A nanobody against an actinomycete monooxygenase

The starting design was a 117-residue nanobody that lay against a largely helical face of a monooxygenase from Actinomycetes, using its CDR3 loop, part of CDR2 and the adjoining framework. Nothing was measured in a laboratory: the structures were predicted, and each effect was judged from the model's score for the interface. Residues are numbered sequentially along each chain, not by an antibody scheme.

Target sequence: MTAENGLTAGTPGSPVTFINVFEISADELDAFVGKWEERARLMRDKPGFIDSRMHRARSSDSRFQLVNVSHWESQEAWEAATADPDFSARTRAAREGAKQPVTPNPAVYDVVVELTAP

Starting nanobody: EVQLVESGGGLVQPGGSLTLSCAASGFIFSSYNMAWYRQAPGKKRELVAFITPSDRENYMDSVKGRFTISRDNAKNSVYLQMNSLRAEDTAVYYCAALNLLRFDISWGQGTLVTVSS

In CDR3, Leu100, Leu101 and Phe103 covered a mostly nonpolar patch that included the target's Trp78, Thr82, Phe87 and Pro106. Framework residues Tyr37 and Trp107 rested on target Pro85. From CDR2, Phe50 lay against target Glu79 and Ala80, and Arg56 formed salt bridges with target Glu76 and Glu79.

The first round, Asn58Tyr/Asn99Arg, was favored by the calculation. In CDR2, Asn58 had only grazed target Glu76 and Ala80, whereas the tyrosine settled against Ala80. In CDR3, position 99 went from no lasting contact to a faint one with target Asn5. The added ring packing is a plausible source of the gain, but neither mutation was tested alone. Both were carried into the working design, the best variant so far.

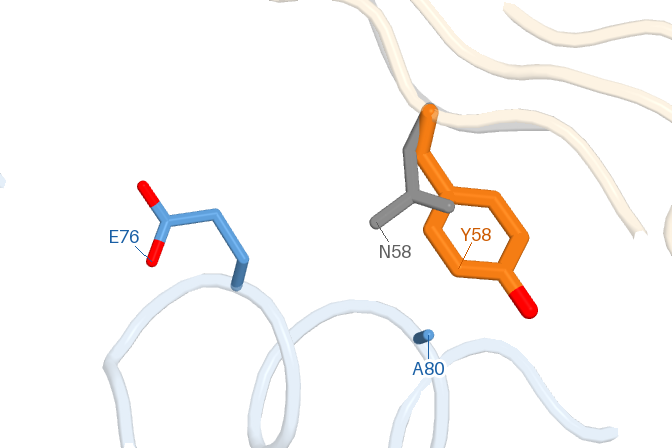
Asn58Tyr near target Glu76 and Ala80, with the old side chain in gray, the new one in orange and target residues in blue. These views use one predicted model apiece and draw its polar contacts as dashes; the discussion ignores those that don't recur across predictions.

Round two tried Ser31Arg in CDR1, which was predicted to be neutral. Serine and arginine alike merely brushed target Asn5, so the longer, charged side chain found no new partner. Ser31 stayed.

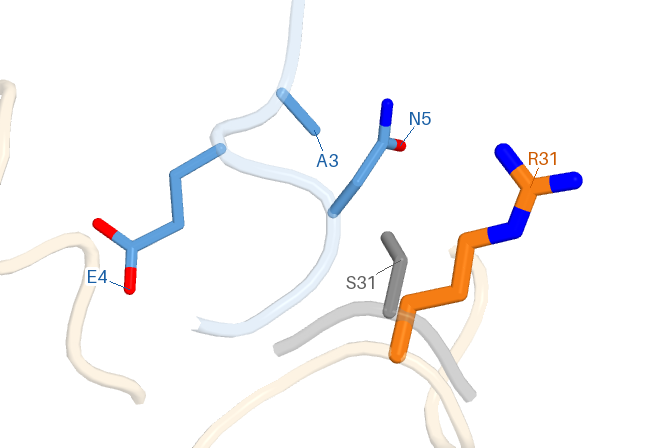
Ser31Arg beside target Ala3, Glu4 and Asn5.

In round three, Pro53Val/Ser54Tyr was predicted to strengthen binding. Valine gave up the proline's contact with target Glu4, but Tyr54 lay against target Thr8 and Ala9, where serine had held nothing. Nearby, binder Arg56 traded its salt bridge to target Glu79 for a hydrogen bond to the backbone of Gly10 and contact with Pro12. The pair seems to have seated CDR2 better along the target's N-terminal loop, and both mutations were kept.

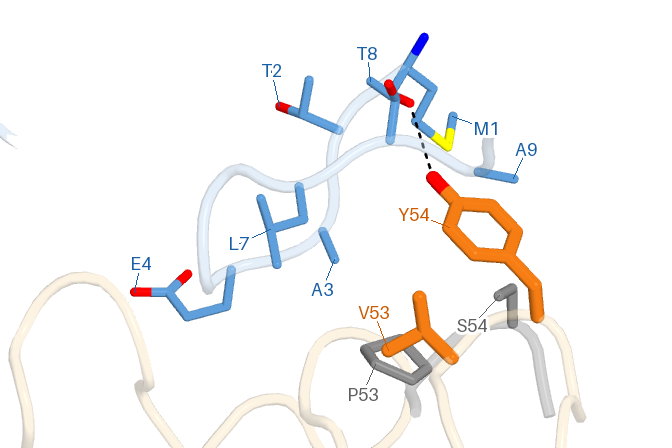
Pro53Val/Ser54Tyr with the target's N-terminal residues, including Glu4, Thr8 and Ala9.

Ser31Asp/Leu100Tyr, in round four, was inferior by the score and was dropped. Ser31 had by now acquired a backbone-to-backbone hydrogen bond with target Glu4, which the aspartate variant lacked. Leu100 had fitted against target Trp78, Glu79, Thr82 and Ala83. Tyrosine kept only Trp78 of these, reaching instead to target Asn5, Gly6 and Leu7 and hydrogen bonding to Gln75. Either charge repulsion near target Glu4 or a poorer fit on the helix could have outweighed the new contacts.

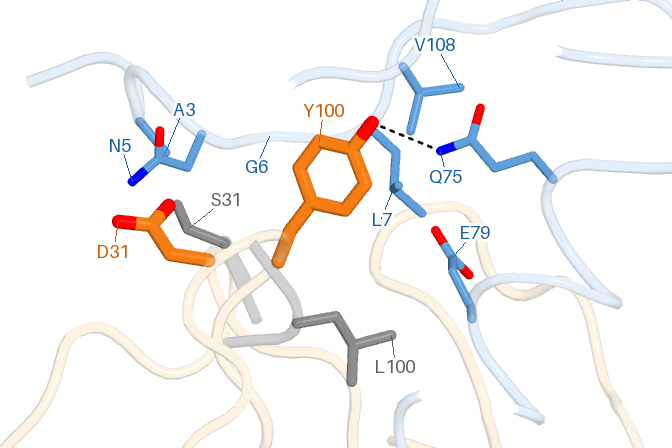
Ser31Asp/Leu100Tyr among target residues including Asn5, Leu7, Gln75 and Glu79.

Round five introduced Phe50Val/Asp104Tyr, which the calculation strongly disfavored. The variant could not be placed reliably on the target, so only the old contacts offer clues. Valine would cover less of target Glu79 and Ala80 than the phenyl ring had, and tyrosine could not preserve the salt bridge that Asp104 then made with target Arg92. Neither mutation was retained.

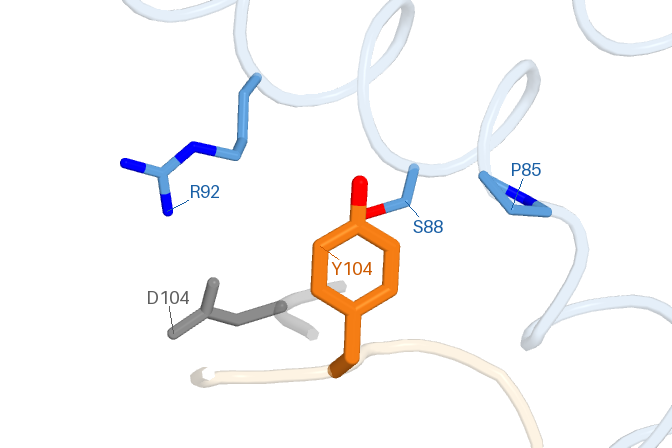
Asp104Tyr laid onto the working design's pose, near target Pro85, Ser88 and Arg92.

Tyr32Asn, the single CDR1 mutation of round six, was predicted to weaken binding. Yet asparagine sat more firmly against target Glu4 than tyrosine had, and binder Asn33 gained a hydrogen bond to target Asn5, although binder Arg56 lost touch with target Pro12. These contacts do not readily explain the result. Tyr32 remained.

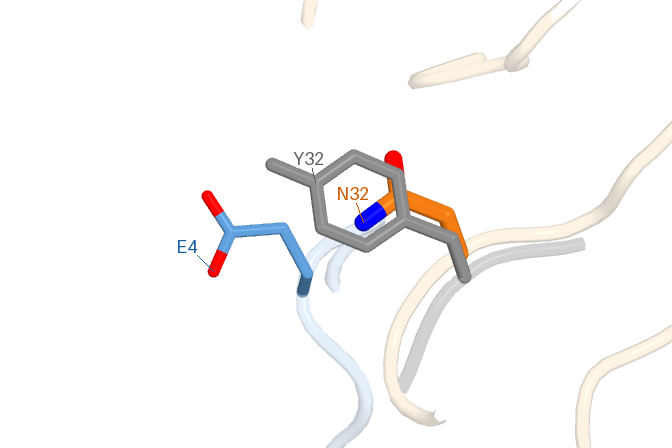
Tyr32Asn next to target Glu4.

Round seven, Tyr58Phe, left the score essentially unchanged. Both rings rested on target Ala80, suggesting that the hydroxyl added little to this contact. The working design kept its tyrosine.

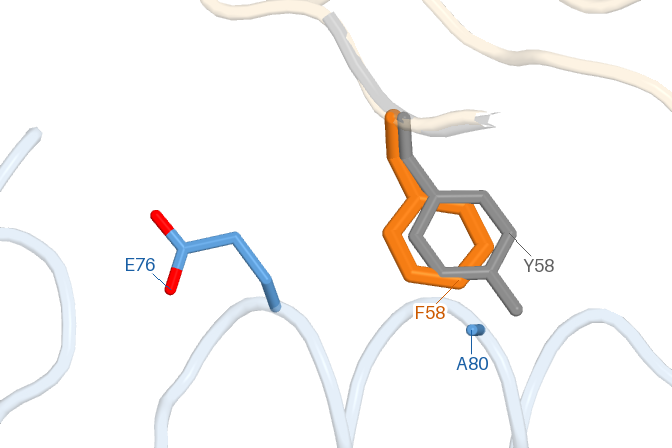
Tyr58Phe beside target Glu76 and Ala80.

In round eight, Tyr54Trp/Leu100Gly was predicted to be severely deleterious. Tryptophan did not reproduce the tyrosine's contacts with target Thr8 and Ala9, and glycine kept only a glancing contact with target Trp78. The nanobody shifted, with Leu101 leaving target Leu7 and Phe103 leaving target Pro106. Removing a central nonpolar side chain and loosening the backbone could have unseated CDR3, though the tryptophan may have contributed. The variant was set aside.

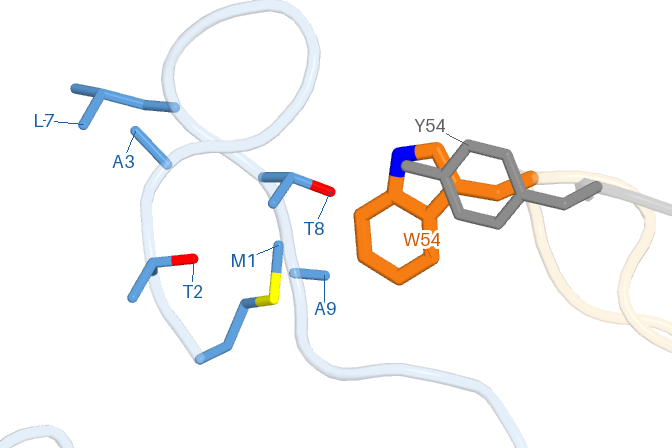
Tyr54Trp with target residues including Leu7, Thr8 and Ala9.

Tyr54His/Arg56Leu followed in round nine and was far inferior by the score. Neither new side chain held a lasting contact. Gone were the tyrosine's packing and all that the arginine had supplied on the target: a salt bridge to Glu76, a hydrogen bond to the Gly10 backbone, and contact with Ala9 and Pro12. Leucine's side chain can make neither polar interaction, which may account for part of the loss. The working design stood.

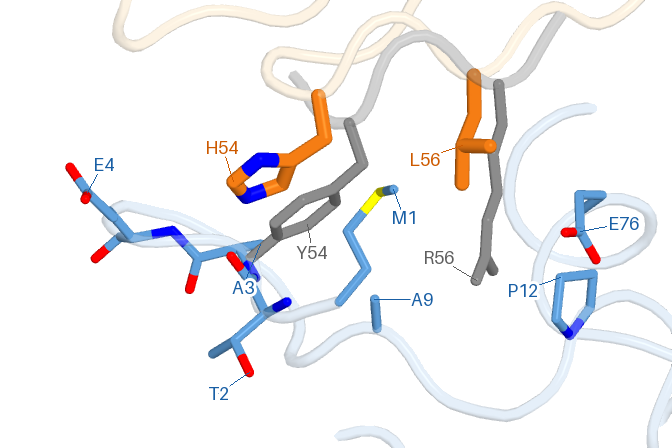
Tyr54His/Arg56Leu near target residues including Ala9, Pro12 and Glu76.

Round ten tested Arg56Asp alone, and it was predicted to weaken binding greatly. No dependable pose emerged. Aspartate is short, cannot donate the arginine's hydrogen bond, and would bring negative charge toward target Glu76. Together with the preceding round, this suggested that a long, positive side chain suited the site, and Arg56 was kept.

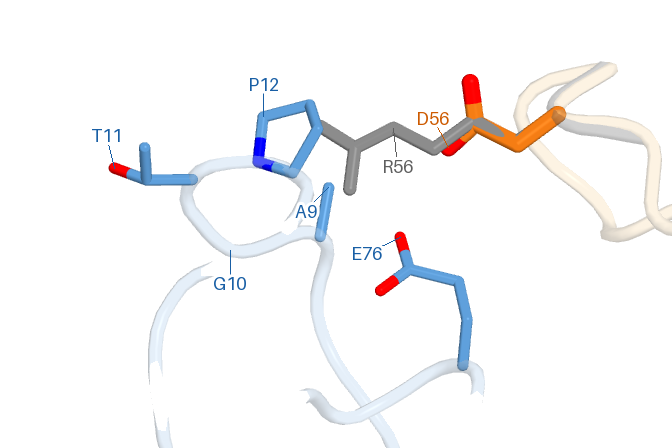
Arg56Asp laid onto the working design's pose, near target Gly10, Pro12 and Glu76.

Tyr54Arg/Phe103Thr, in round eleven, was heavily disfavored by the calculation and was discarded. The model again found no convincing placement. Phe103 had lain against target Thr82, Phe87, Thr91 and Pro106, a surface that a small, branched threonine would struggle to cover. The ring at binder position 54 was removed too, so the loss cannot be assigned to either site.

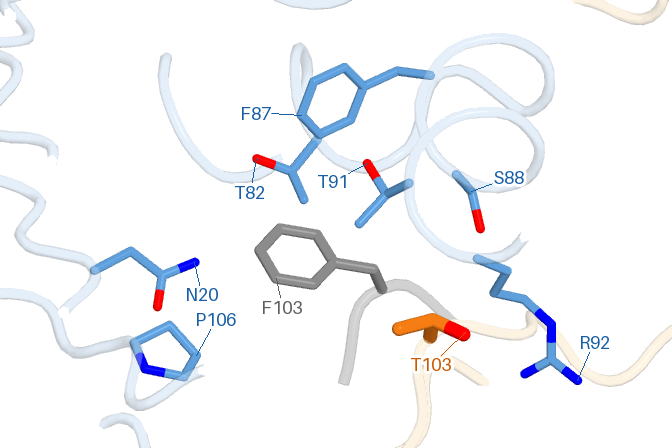
Phe103Thr laid onto the working design's pose, among target residues including Thr82, Phe87, Thr91 and Pro106.

Round twelve restored a starting residue with Tyr54Ser and was predicted to be deleterious. Serine left target Thr8 and Ala9 and only skimmed Met1, while binder Arg56 lost its hydrogen bond to target Gly10. In this background the tyrosine apparently both gripped the loop and helped position the arginine, and it stayed.

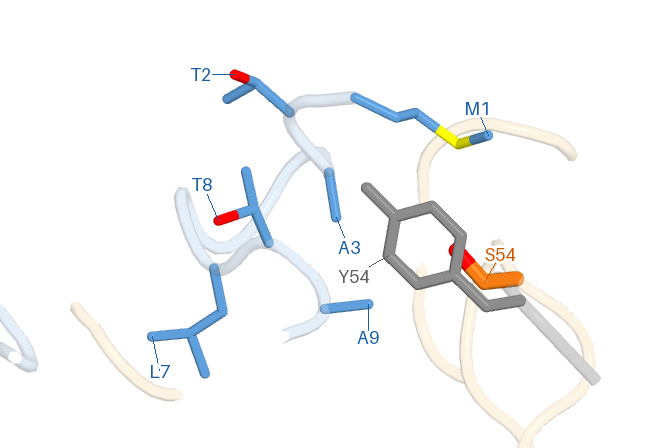
Tyr54Ser beside target Met1, Thr8 and Ala9.

In round thirteen, Tyr54Asp/Phe103Gln scored about level with the working design. Aspartate lay against target Thr8 and hydrogen bonded to the backbone of Ala9. Glutamine retained contact with target Phe87 and Thr91, and its backbone kept the hydrogen bond to Ser88. Binder Ser31 and Val53 also engaged target Gly6, and binder Arg56 moved its hydrogen bond from target Gly10 to Leu7. These gains may have offset the lost packing. The pair was not adopted, but it showed that neither ring was indispensable in the model.

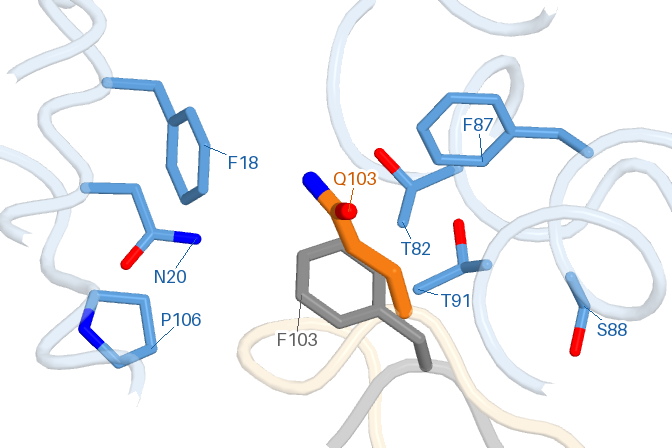
Phe103Gln among target residues including Phe87, Ser88 and Thr91.

Round fourteen made Asn33Tyr in CDR1, and the variant was superior by the score. Asparagine had scarcely reached target Glu79. Tyrosine lay against both Asn5 and Glu79 of the target and hydrogen bonded to the glutamate. The longer side chain thus bridged the N-terminal loop and the helix, which probably outweighed binder Arg56 losing contact with target Pro12. Tyr33 joined the working design.

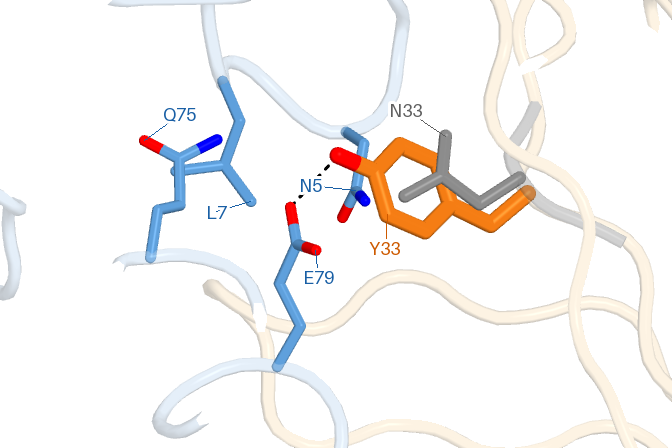
Asn33Tyr with target Asn5, Leu7, Gln75 and Glu79.

For Tyr32Thr/Leu100Asp, in round fifteen, the prediction was much weaker binding, and no trustworthy pose was obtained. Tyr32 had been resting on target Glu4, while Leu100 covered its helical patch and made a backbone hydrogen bond to target Asn5. Burying a carboxylate beside target Trp78 and Glu79 would probably be costly, although the threonine may share responsibility. Both mutations were rejected.

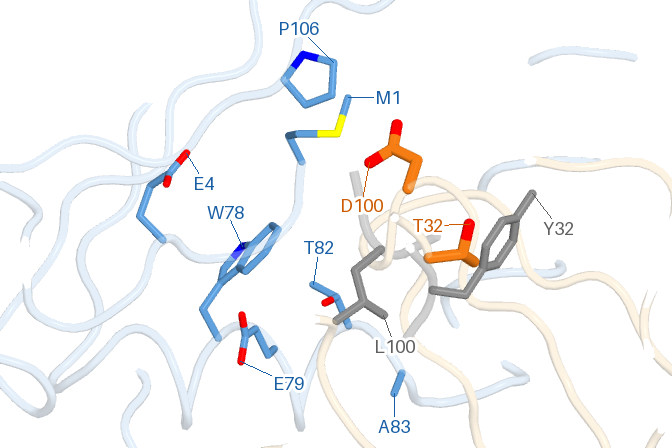
Tyr32Thr/Leu100Asp with target residues including Glu4, Trp78 and Glu79.

Ile28Thr/Val53Asp was predicted to be neutral in round sixteen. Position 28 had no lasting contact with either side chain, and Asp53 touched target Ala3 more lightly than valine had. New hydrogen bonds, from binder Tyr54 to target Gln75 and from the backbone of binder Leu98 to target Asn5, brought no net advantage. The working design was unchanged.

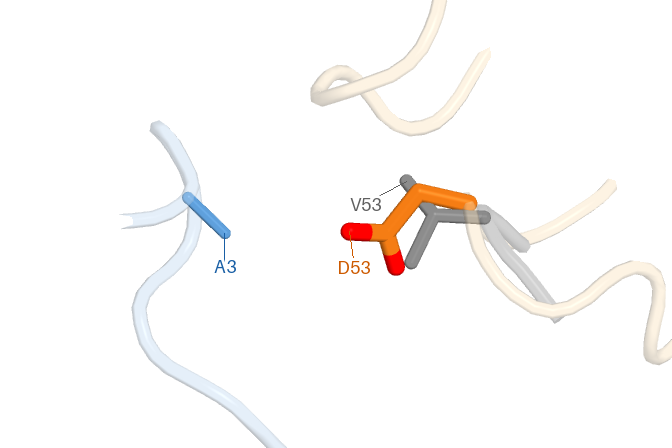
Val53Asp next to target Ala3.

Round seventeen repeated Tyr54Ser, now with Tyr33 present, and the calculation was indifferent to it. Serine again lost target Thr8 and Ala9, and binder Leu47 left target Ala80, but binder Arg56 regained its salt bridge to target Glu79. That bridge, or the hold of Tyr33 on the target's loop, may explain why a previously disfavored mutation was tolerated. Tyr54 was retained.

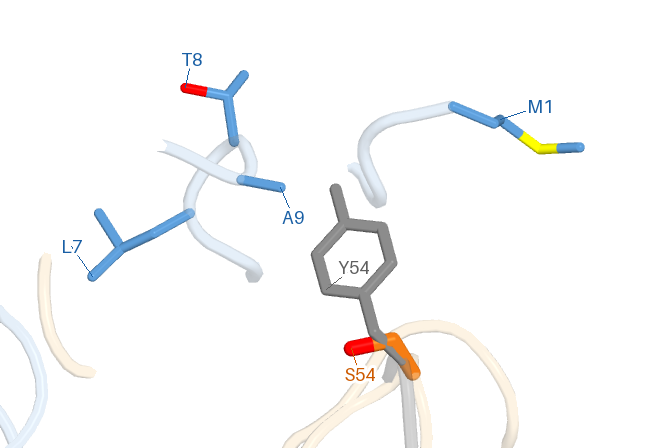
Tyr54Ser with target Met1, Leu7, Thr8 and Ala9.

The best design overall was that of round fourteen, carrying Asn33Tyr/Pro53Val/Ser54Tyr/Asn58Tyr/Asn99Arg. It was far superior to the start by the score, and its interface was predicted with confidence.

Final nanobody: EVQLVESGGGLVQPGGSLTLSCAASGFIFSSYYMAWYRQAPGKKRELVAFITVYDREYYMDSVKGRFTISRDNAKNSVYLQMNSLRAEDTAVYYCAALRLLRFDISWGQGTLVTVSS

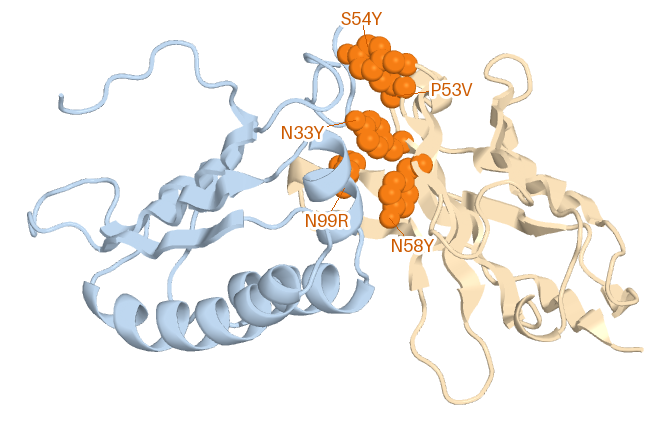
The final complex, with the target in pale blue, the binder in pale orange and side chains that differ from the start as orange spheres.

The predictions favored a binder that held the target's helical face and N-terminal loop together. On the helical face, this meant leucines at binder positions 100 and 101 around target Trp78, Phe103 against target Phe87 and Thr91, and framework Tyr37 and Trp107 on target Pro85. Phe50 and either tyrosine or phenylalanine at 58 covered target Ala80. Toward the loop, the calculation preferred tyrosine to asparagine at binder positions 32 and 33, with Tyr33 also reaching target Glu79. It strongly preferred arginine to aspartate at 56, near the target's glutamates, even though Arg56 was not among the steady contacts of the final model.

Binder position 54 depended on context, with tyrosine helping in one background and dispensable in another, and glutamine was tolerated at 103 alongside Asp54. Positions 28 and 53 together accepted polar replacements. The predictions argued most directly against an acid at 56 and asparagine at 32. They also disfavored every variant that replaced Leu100, whether with a larger, smaller or charged residue, as well as those carrying Val50, Leu56, Thr103 or Tyr104, although each of these came with a second mutation.